# Substitutions in a nanobody designed against Shewanella LolB

The target was LolB from Shewanella, a lipoprotein that helps deliver other lipoproteins into the outer membrane. The modelled site consisted mainly of strands, with adjoining loops and a short helical stretch, and mixed hydrophobic with charged side chains.

Target sequence: MNNLKRFTESIFSCIALSTLLFLGGCQTLPPADDLTPITVSHPDQAKAWELQGKLAIKTPEDKLSANLYWRHSEERDELTLTTMLGTTVLTLEATPNSAHLHIDGKDFKDNNAQDLLERVSGWSIPLADLPLWITGQIGSQDRVLSRDSKANPKQLINDQTPPSWVVEFLSWQLQSGAHIPHQLKLERGDLQLKLQINQWQALGKATIMIGEKP

Starting nanobody (VHH) sequence: EVQLLESGGGLVQAGDSLRLSCAASGRTDKILTMGWFRQAPGKEREFVAAILFLGDKTYYADSVKGRFTISRDNAKNTVYLQMNSLKPEDTAIYYCAASERLGFGSISRLSRYDYWGQGTQVTVSS

Modelled complex:
């Protein structure tokens, strides 16, 4: 009699704990916006987009690989790094004058996303240039060193702050109607970043949706 | 105002095991990396192991790889160093260290750690 009660109570407690664990796994969804998928003919026509891919960071002492999600607009950036097992380990939400980084249940805030990420990571990752480079665009401070046989940029250098950033565009693809890099490598001194862009979706406002709501 | 408190050091024989603990207290809400360094008499302080609070990624000096294991309590800012197959060369003061940064590309550098414990002695007799 007593063993059956304890067994029943134990099973009930395990079920309740399992239910709570399932409910806790989906608490960090990004805020919604009014942007919808669009098609473009060139990446500079996309003021907003989302990206899914893989990021590898390599130094002489260190290597990290993660899945990357990045939703970008003029007003907001939302980045998520996920382990290869699918666990979210880092989120960054940024506007032009605020940044919020969440790691290991801990929150970090700053007025500037570049400064926050540099302070936390210890690397001077060029957040202002990355949106251009991951779409194969050339910024005003960039110099193209070579092009492939189809006239796509193959290698560029940015030497505003030594040591220079060197970007190699390893392969190209069609996404949302635009030609963008599939794989690229960024190097600065001993730091190497490799990105593989698996999906890039251009986003725009839903004009028809706006007309239907008044 | 972070304090690190090491424990578990002592005198053991070669081939024995020890488990070190380091508890972080105070303003720990920004700690993202914890690790262990050691200093033998007449030598410079050297890297042993670290754990990054980004998916609990672990790092080891070559001299301890396969013998030492770093881990942490998931709910607390406490790290452990399990030291197996100890050698006389492992004799040192072991220091716990913590950083408010993830430490990519600098995990083994002393200057990247913001907080240090007072150390615990480990002595391995031959």
């Amino acid at each position: 009699m007593n063993n059956l009660k304890r067994f029943t109570e134990s099973i009930f407690s395990c079920i309740a704990l399992s239910t709570l664990l399932f409910l806790g796994g989906c608490q960090t969804l990004p805020p919604a916006d009014d942007l919808t998928p669009i098609t473009v003919s060139h990446p500079d026509q996309a003021k907003a987009w989302e990206l899914q891919g893989k990021l590898a960071i390599k130094t002489p002492e260190d290597k990290l690989s993660a899945n990357l999600y990045w939703r970008h607009s003029e007003e907001r950036d939302e980045l998520t790094l996920t382990t290869m097992l699918g666990t979210t380990v880092l989120t960054l939400e940024a506007t032009p004058n605020s940044a919020h980084l969440h790691i290991d249940g801990k929150d970090f805030k700053d007025n500037n996303a570049q400064d926050l990420l540099e302070r936390v990571s210890g690397w001077s990752i060029p957040l202002a240039d990355l949106p251009l480079w991951i779409t194969g665009q050339i910024g005003s401070q960039d110099r193209v060193l070579s092009r492939d046989s189809k006239a796509n940029p193959k290698q560029l250098i940015n030497d505003q702050t030594p040591p220079s950033w060197v970007v190699e565009f390893l392969s190209w693809q069609l996404q949302s109607g635009a030609h963008i890099p599939h794989q690229l490598k960024l190097e600065r001194g001993d730091l190497q970043l490799k990105l593989q862009i698996n999906q890039w979706q251009a986003l725009g406002k839903a004009t028809i949706m706006i007309g239907e709501k008044p | 105002e972070v304090q690190l408190l090491e424990s578990g050091g002592g005198l053991v024989q070669a081939g024995d095991s020890l488990r070190l603990s380091c508890a972080a207290s105070g303003r720990t809400d920004k700690i993202l990396t914890m690790g262990w360094f050691r200093q033998a008499p007449g030598k410079e302080r050297e890297f042993v192991a670290a754990i990054l609070f980004l998916g609990d990624k672990t790092y080891y000096a070559d001299s301890v790889k396969g013998r030492f294991t770093i881990s942490r309590d998931n709910a607390k800012n406490t790290v452990y160093l399990q030291m197996n197959s100890l050698k006389p060369e492992d004799t040192a003061i072991y220091y716990c260290a913590a950083s408010e940064r993830l430490g990519f590309g600098s995990i083994s550098r002393l200057s990247r750690y913001d907080y240090w414990g007072q150390g615990t002695q480990v002595t391995v007799s031959s």

Numbering is sequential along each chain and follows no antibody scheme. In the starting design, CDR1 lay against target I103, K106 and F108. CDR2 reached target D62 to L64, V89, L90 and D104, while CDR3 met target D62, L64, V120 and W123.

All structures and binding effects described here were computed, and none was measured experimentally.

## Step 1: G55E

In the G55E variant, predicted recognition of the target was far poorer than in the starting design. Binder G55, in CDR2, had grazed target V89, and with glutamate the complex could not be placed reliably. A larger, charged residue probably fitted badly beside this hydrophobic surface. The starting design remained the running best.

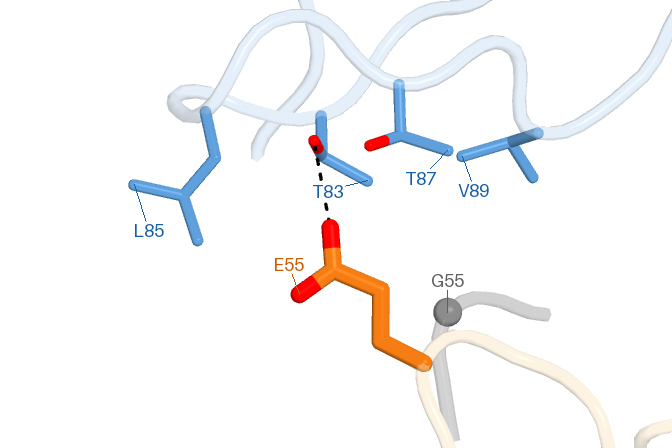
G55E with target T83, L85, T87 and V89, showing the old residue in gray, the new one in orange and the target residues in blue. Throughout, dashed lines are the polar contacts of just the one model drawn; the discussion ignores those that don't recur across predictions.

## Step 2: I31F

I31F was predicted to leave the stability of the complex about unchanged. Isoleucine and phenylalanine at this CDR1 position both made only marginal contact with target K106. The larger nonpolar side chain was apparently tolerated without adding anything, and it was not kept.

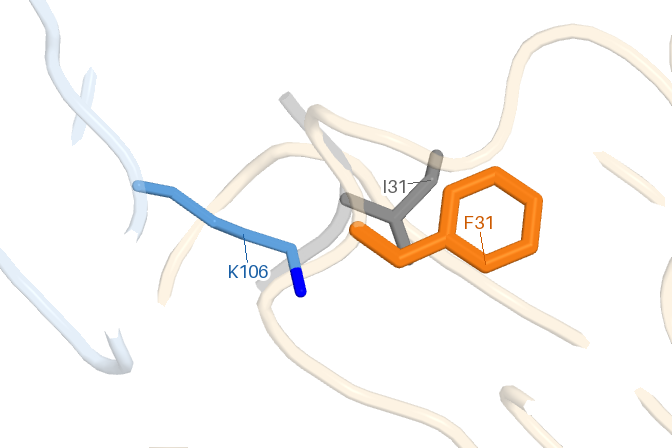
I31F with target K106.

## Step 3: R109T

Modelled binding deteriorated sharply after R109T. Binder R109, in CDR3, had no persistent target contact, yet the threonine variant lacked a dependable binding mode. The contacts did not explain this, although a positive charge may have been useful near acidic target E61. Arginine was retained.

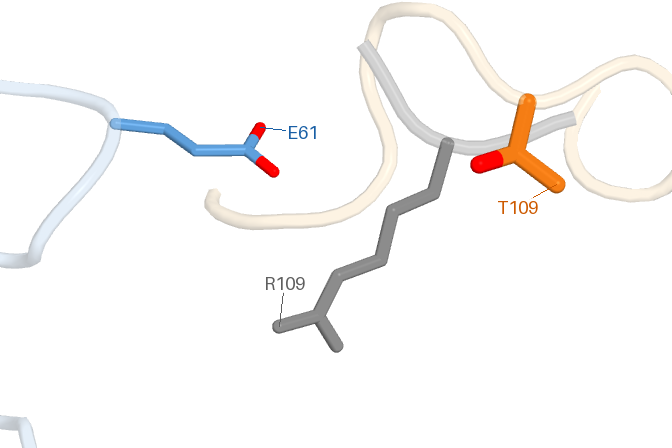
R109T with target E61.

## Step 4: L54N

In the predictions, L54N appeared to compromise binding severely. Binder L54, in CDR2, had rested against target L64, V89 and L90, whereas the variant had no well-defined position on the target. A polar amide was probably a poor match for this hydrophobic patch, and the substitution was discarded.

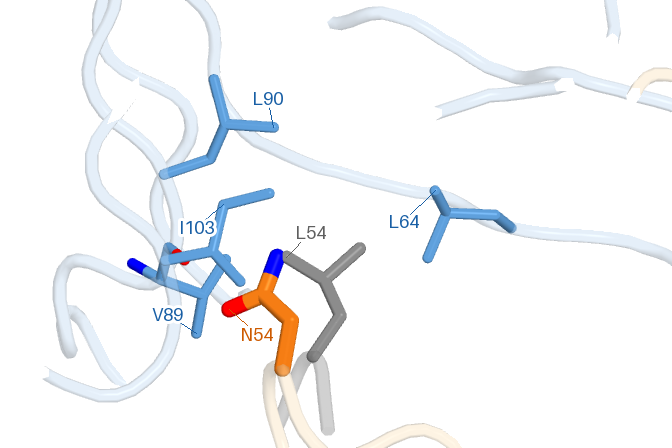
L54N laid onto the earlier design's pose, with target L64, V89, L90 and I103.

## Step 5: S108A

In the S108A variant, computed recognition of the target was intact. Neither serine nor alanine at this CDR3 position held a lasting target contact, suggesting that the hydroxyl contributed little. The running best did not change.

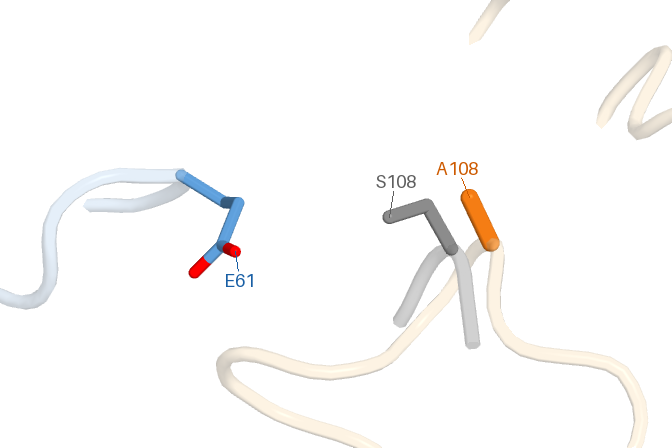
S108A with target E61.

## Step 6: T28A

T28A was predicted to destabilize the complex. The backbone of binder T28, in CDR1, had formed a hydrogen bond with target K106, which alanine only brushed. Threonine may have helped hold the loop in position for that bond, and it was retained.

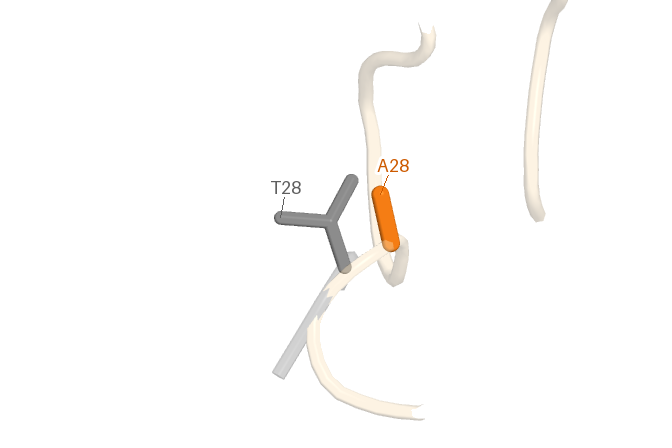
T28A, with no target residue close enough to be drawn.

## Step 7: I31Y

Predicted binding deteriorated greatly after I31Y. The light contact between binder I31 and target K106 gave way to an uncertain binding mode. Because phenylalanine had been tolerated, the added hydroxyl was the likely cause, perhaps through placing a polar group in nonpolar surroundings. The substitution was dropped.

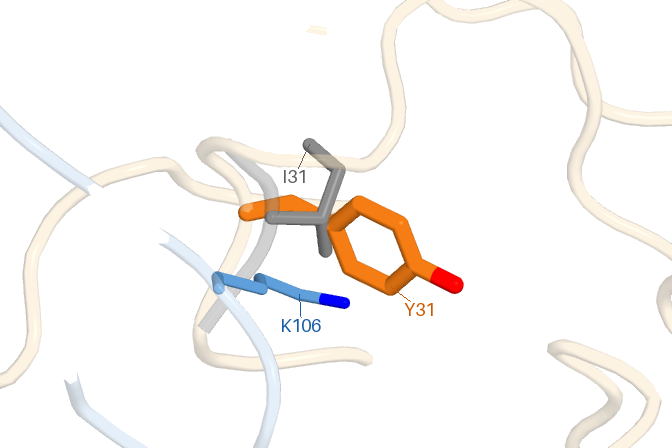
I31Y with target K106.

## Step 8: L54I

As modelled, L54I appeared to compromise binding. Leucine had fitted against target L64, V89 and L90, but the isoleucine variant could not be positioned with confidence. The penalty was smaller than with asparagine, suggesting that hydrophobicity helped but that branching next to the backbone suited the patch less well. Leucine stayed.

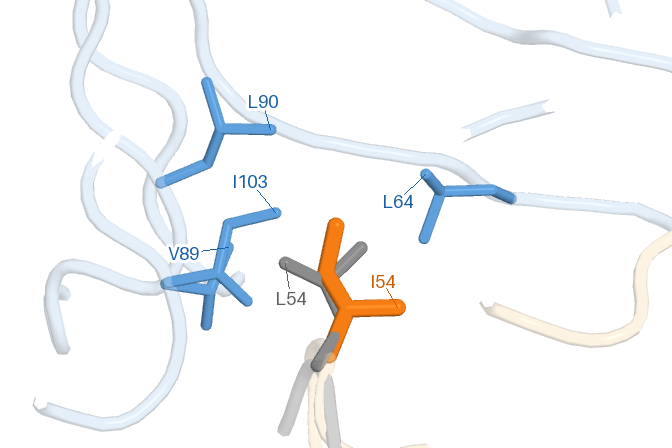
L54I with target L64, V89, L90 and I103.

## Step 9: R109K

In the R109K variant, predicted recognition of the target was better than in the running best. Lysine made glancing contact with target E61, where arginine had held no steady contact. Elsewhere, hydrogen bonds from binder K57 to the target K63 backbone and from binder Y59 to target D62 were lost, so the contacts did not readily account for the gain. Together with R109T, the result suggested a preference for positive charge, with lysine the better fit. R109K was carried forward.

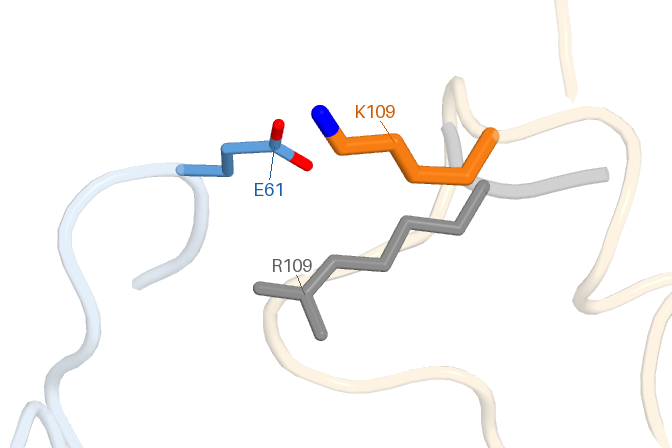
R109K with target E61.

## Step 10: G103L

G103L, added to R109K, was predicted to stabilize the complex. Binder G103, in CDR3, had grazed target D62, while leucine made no sustained target contact. However, binder K57 gained a salt bridge with target D62, and both hydrogen bonds lost in the previous step returned. Leucine may have acted indirectly, by restricting the loop's flexibility. R109K/G103L became the running best.

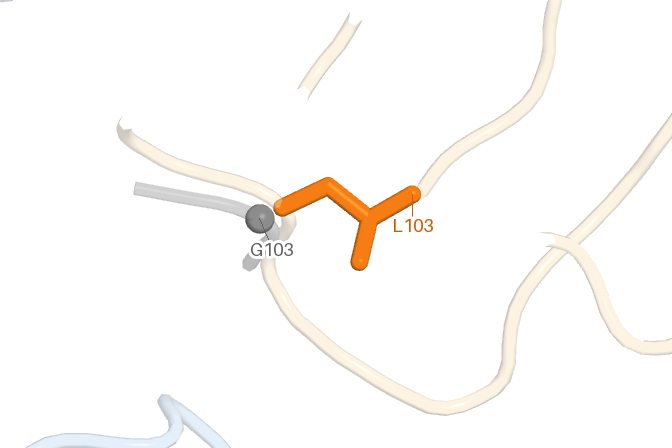
G103L, with no target residue near enough to be shown.

## Step 11: S106T

Computed binding improved after S106T. Neither residue at this CDR3 position engaged the target consistently, so the contacts offered no explanation. The branched threonine might have steadied the loop. R109K/G103L/S106T became the running best.

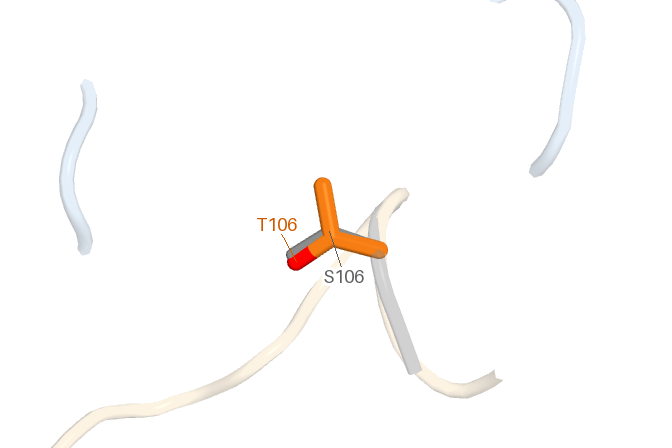
S106T, with no target residue within drawing range.

## Step 12: I31Q

In the predictions, I31Q appeared to compromise binding heavily. In the running best, the backbone of binder I31 formed a hydrogen bond with target K106, but glutamine left the complex without a reliable arrangement. As with tyrosine, a polar group may have disturbed the way CDR1 presented its backbone. Isoleucine was kept.

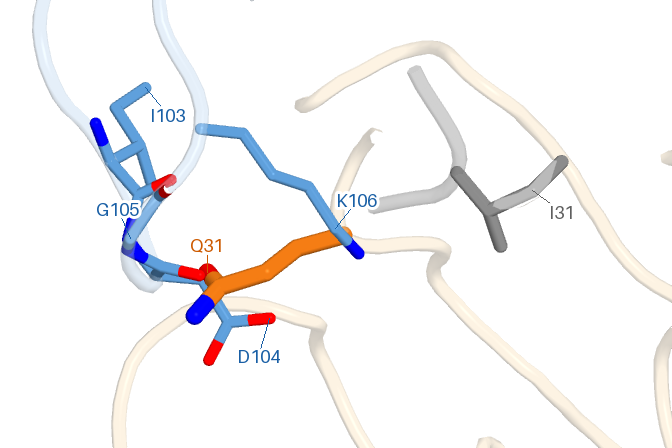
I31Q laid onto the earlier design's pose, with target I103, D104, G105 and K106.

## Step 13: L54R

In the L54R variant, modelled recognition of the target was far poorer. Binder L54 had been nestled against target V89 and L90, and no trustworthy placement emerged with arginine. A long, charged side chain was probably costly to bury on this nonpolar surface. The running best was unchanged.

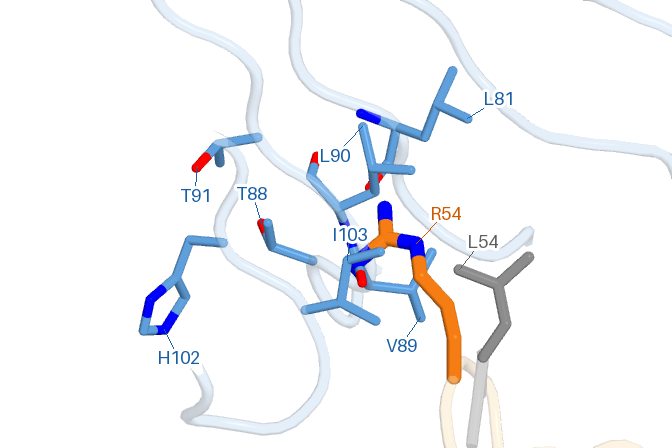
L54R laid onto the earlier design's pose, with target residues including L81, V89, L90 and I103.

## Step 14: D29G

D29G was predicted to destabilize the complex. Aspartate and glycine at this CDR1 position both lightly touched target K106 and F108. A close approach of like charges, between binder R72 and target K106, disappeared, which would not explain a loss. Glycine may have loosened the loop or removed a weak attraction to target K106. It was not adopted.

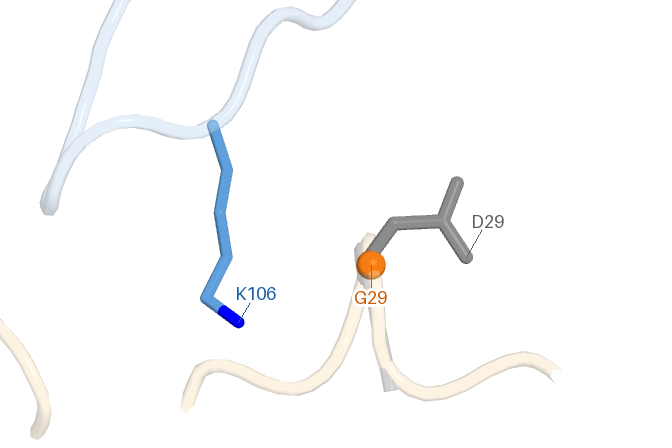
D29G with target K106.

## Step 15: K57Y

Predicted binding deteriorated markedly after K57Y. Binder K57, in CDR2, had formed a salt bridge with target D62 and a hydrogen bond to the target K63 backbone. Tyrosine instead leaned on target L64 and bonded to the target S65 backbone, while binder Y59 lost its hydrogen bond to target D62. The new contacts apparently could not replace the polar network around that aspartate, and lysine was retained.

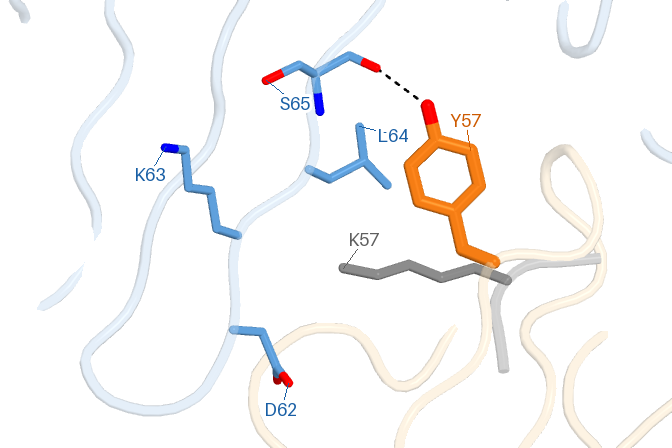
K57Y with target D62, K63, L64 and S65.

## Final design: R109K/G103L/S106T

The best design overall carried R109K/G103L/S106T, all in CDR3. It was predicted to bind far better than the starting design, and its interface was modelled with confidence.

Final sequence: EVQLLESGGGLVQAGDSLRLSCAASGRTDKILTMGWFRQAPGKEREFVAAILFLGDKTYYADSVKGRFTISRDNAKNTVYLQMNSLKPEDTAIYYCAASERLLFGTISKLSRYDYWGQGTQVTVSS

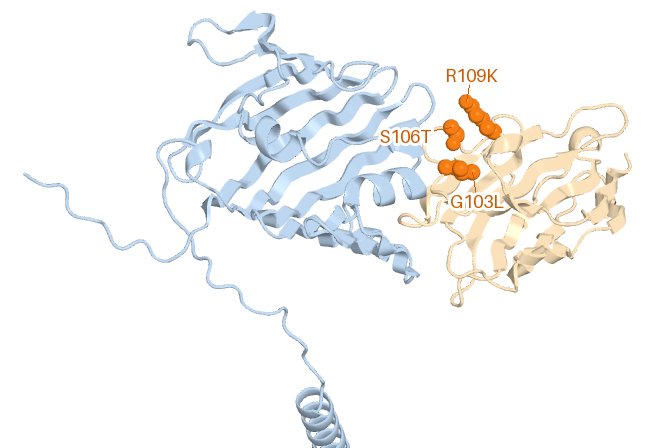
The whole final complex, with the target in pale blue, the binder in pale orange and the side chains of R109K/G103L/S106T as orange spheres.

## What the predictions favored against LolB

The modelled interface relied on hydrophobic contacts from each CDR. Binder L32 met target I103 and F108, binder L54 covered target V89 and L90, and binder F104 lay among target residues including I57, L64 and W123. Of these binder positions, only 54 was varied, and leucine was preferred over polar, charged and differently branched replacements.

Polar contacts centered on target D62, which engaged binder K57, Y59 and the G105 backbone. The predictions favored lysine over tyrosine at binder position 57. Binder R72 also formed a salt bridge with target D104, and binder R101 and L102 bonded to the backbone of target R119 and V120, respectively, though these pairings were not tested.

The predicted gains came from CDR3 positions with little or no direct contact: leucine at 103, threonine at 106 and lysine at 109. Sparse contact did not make a binder position safe to change, however. The predictions favored keeping T28 and D29, using a nonpolar side chain at position 31, and avoiding glutamate at 55 and threonine at 109.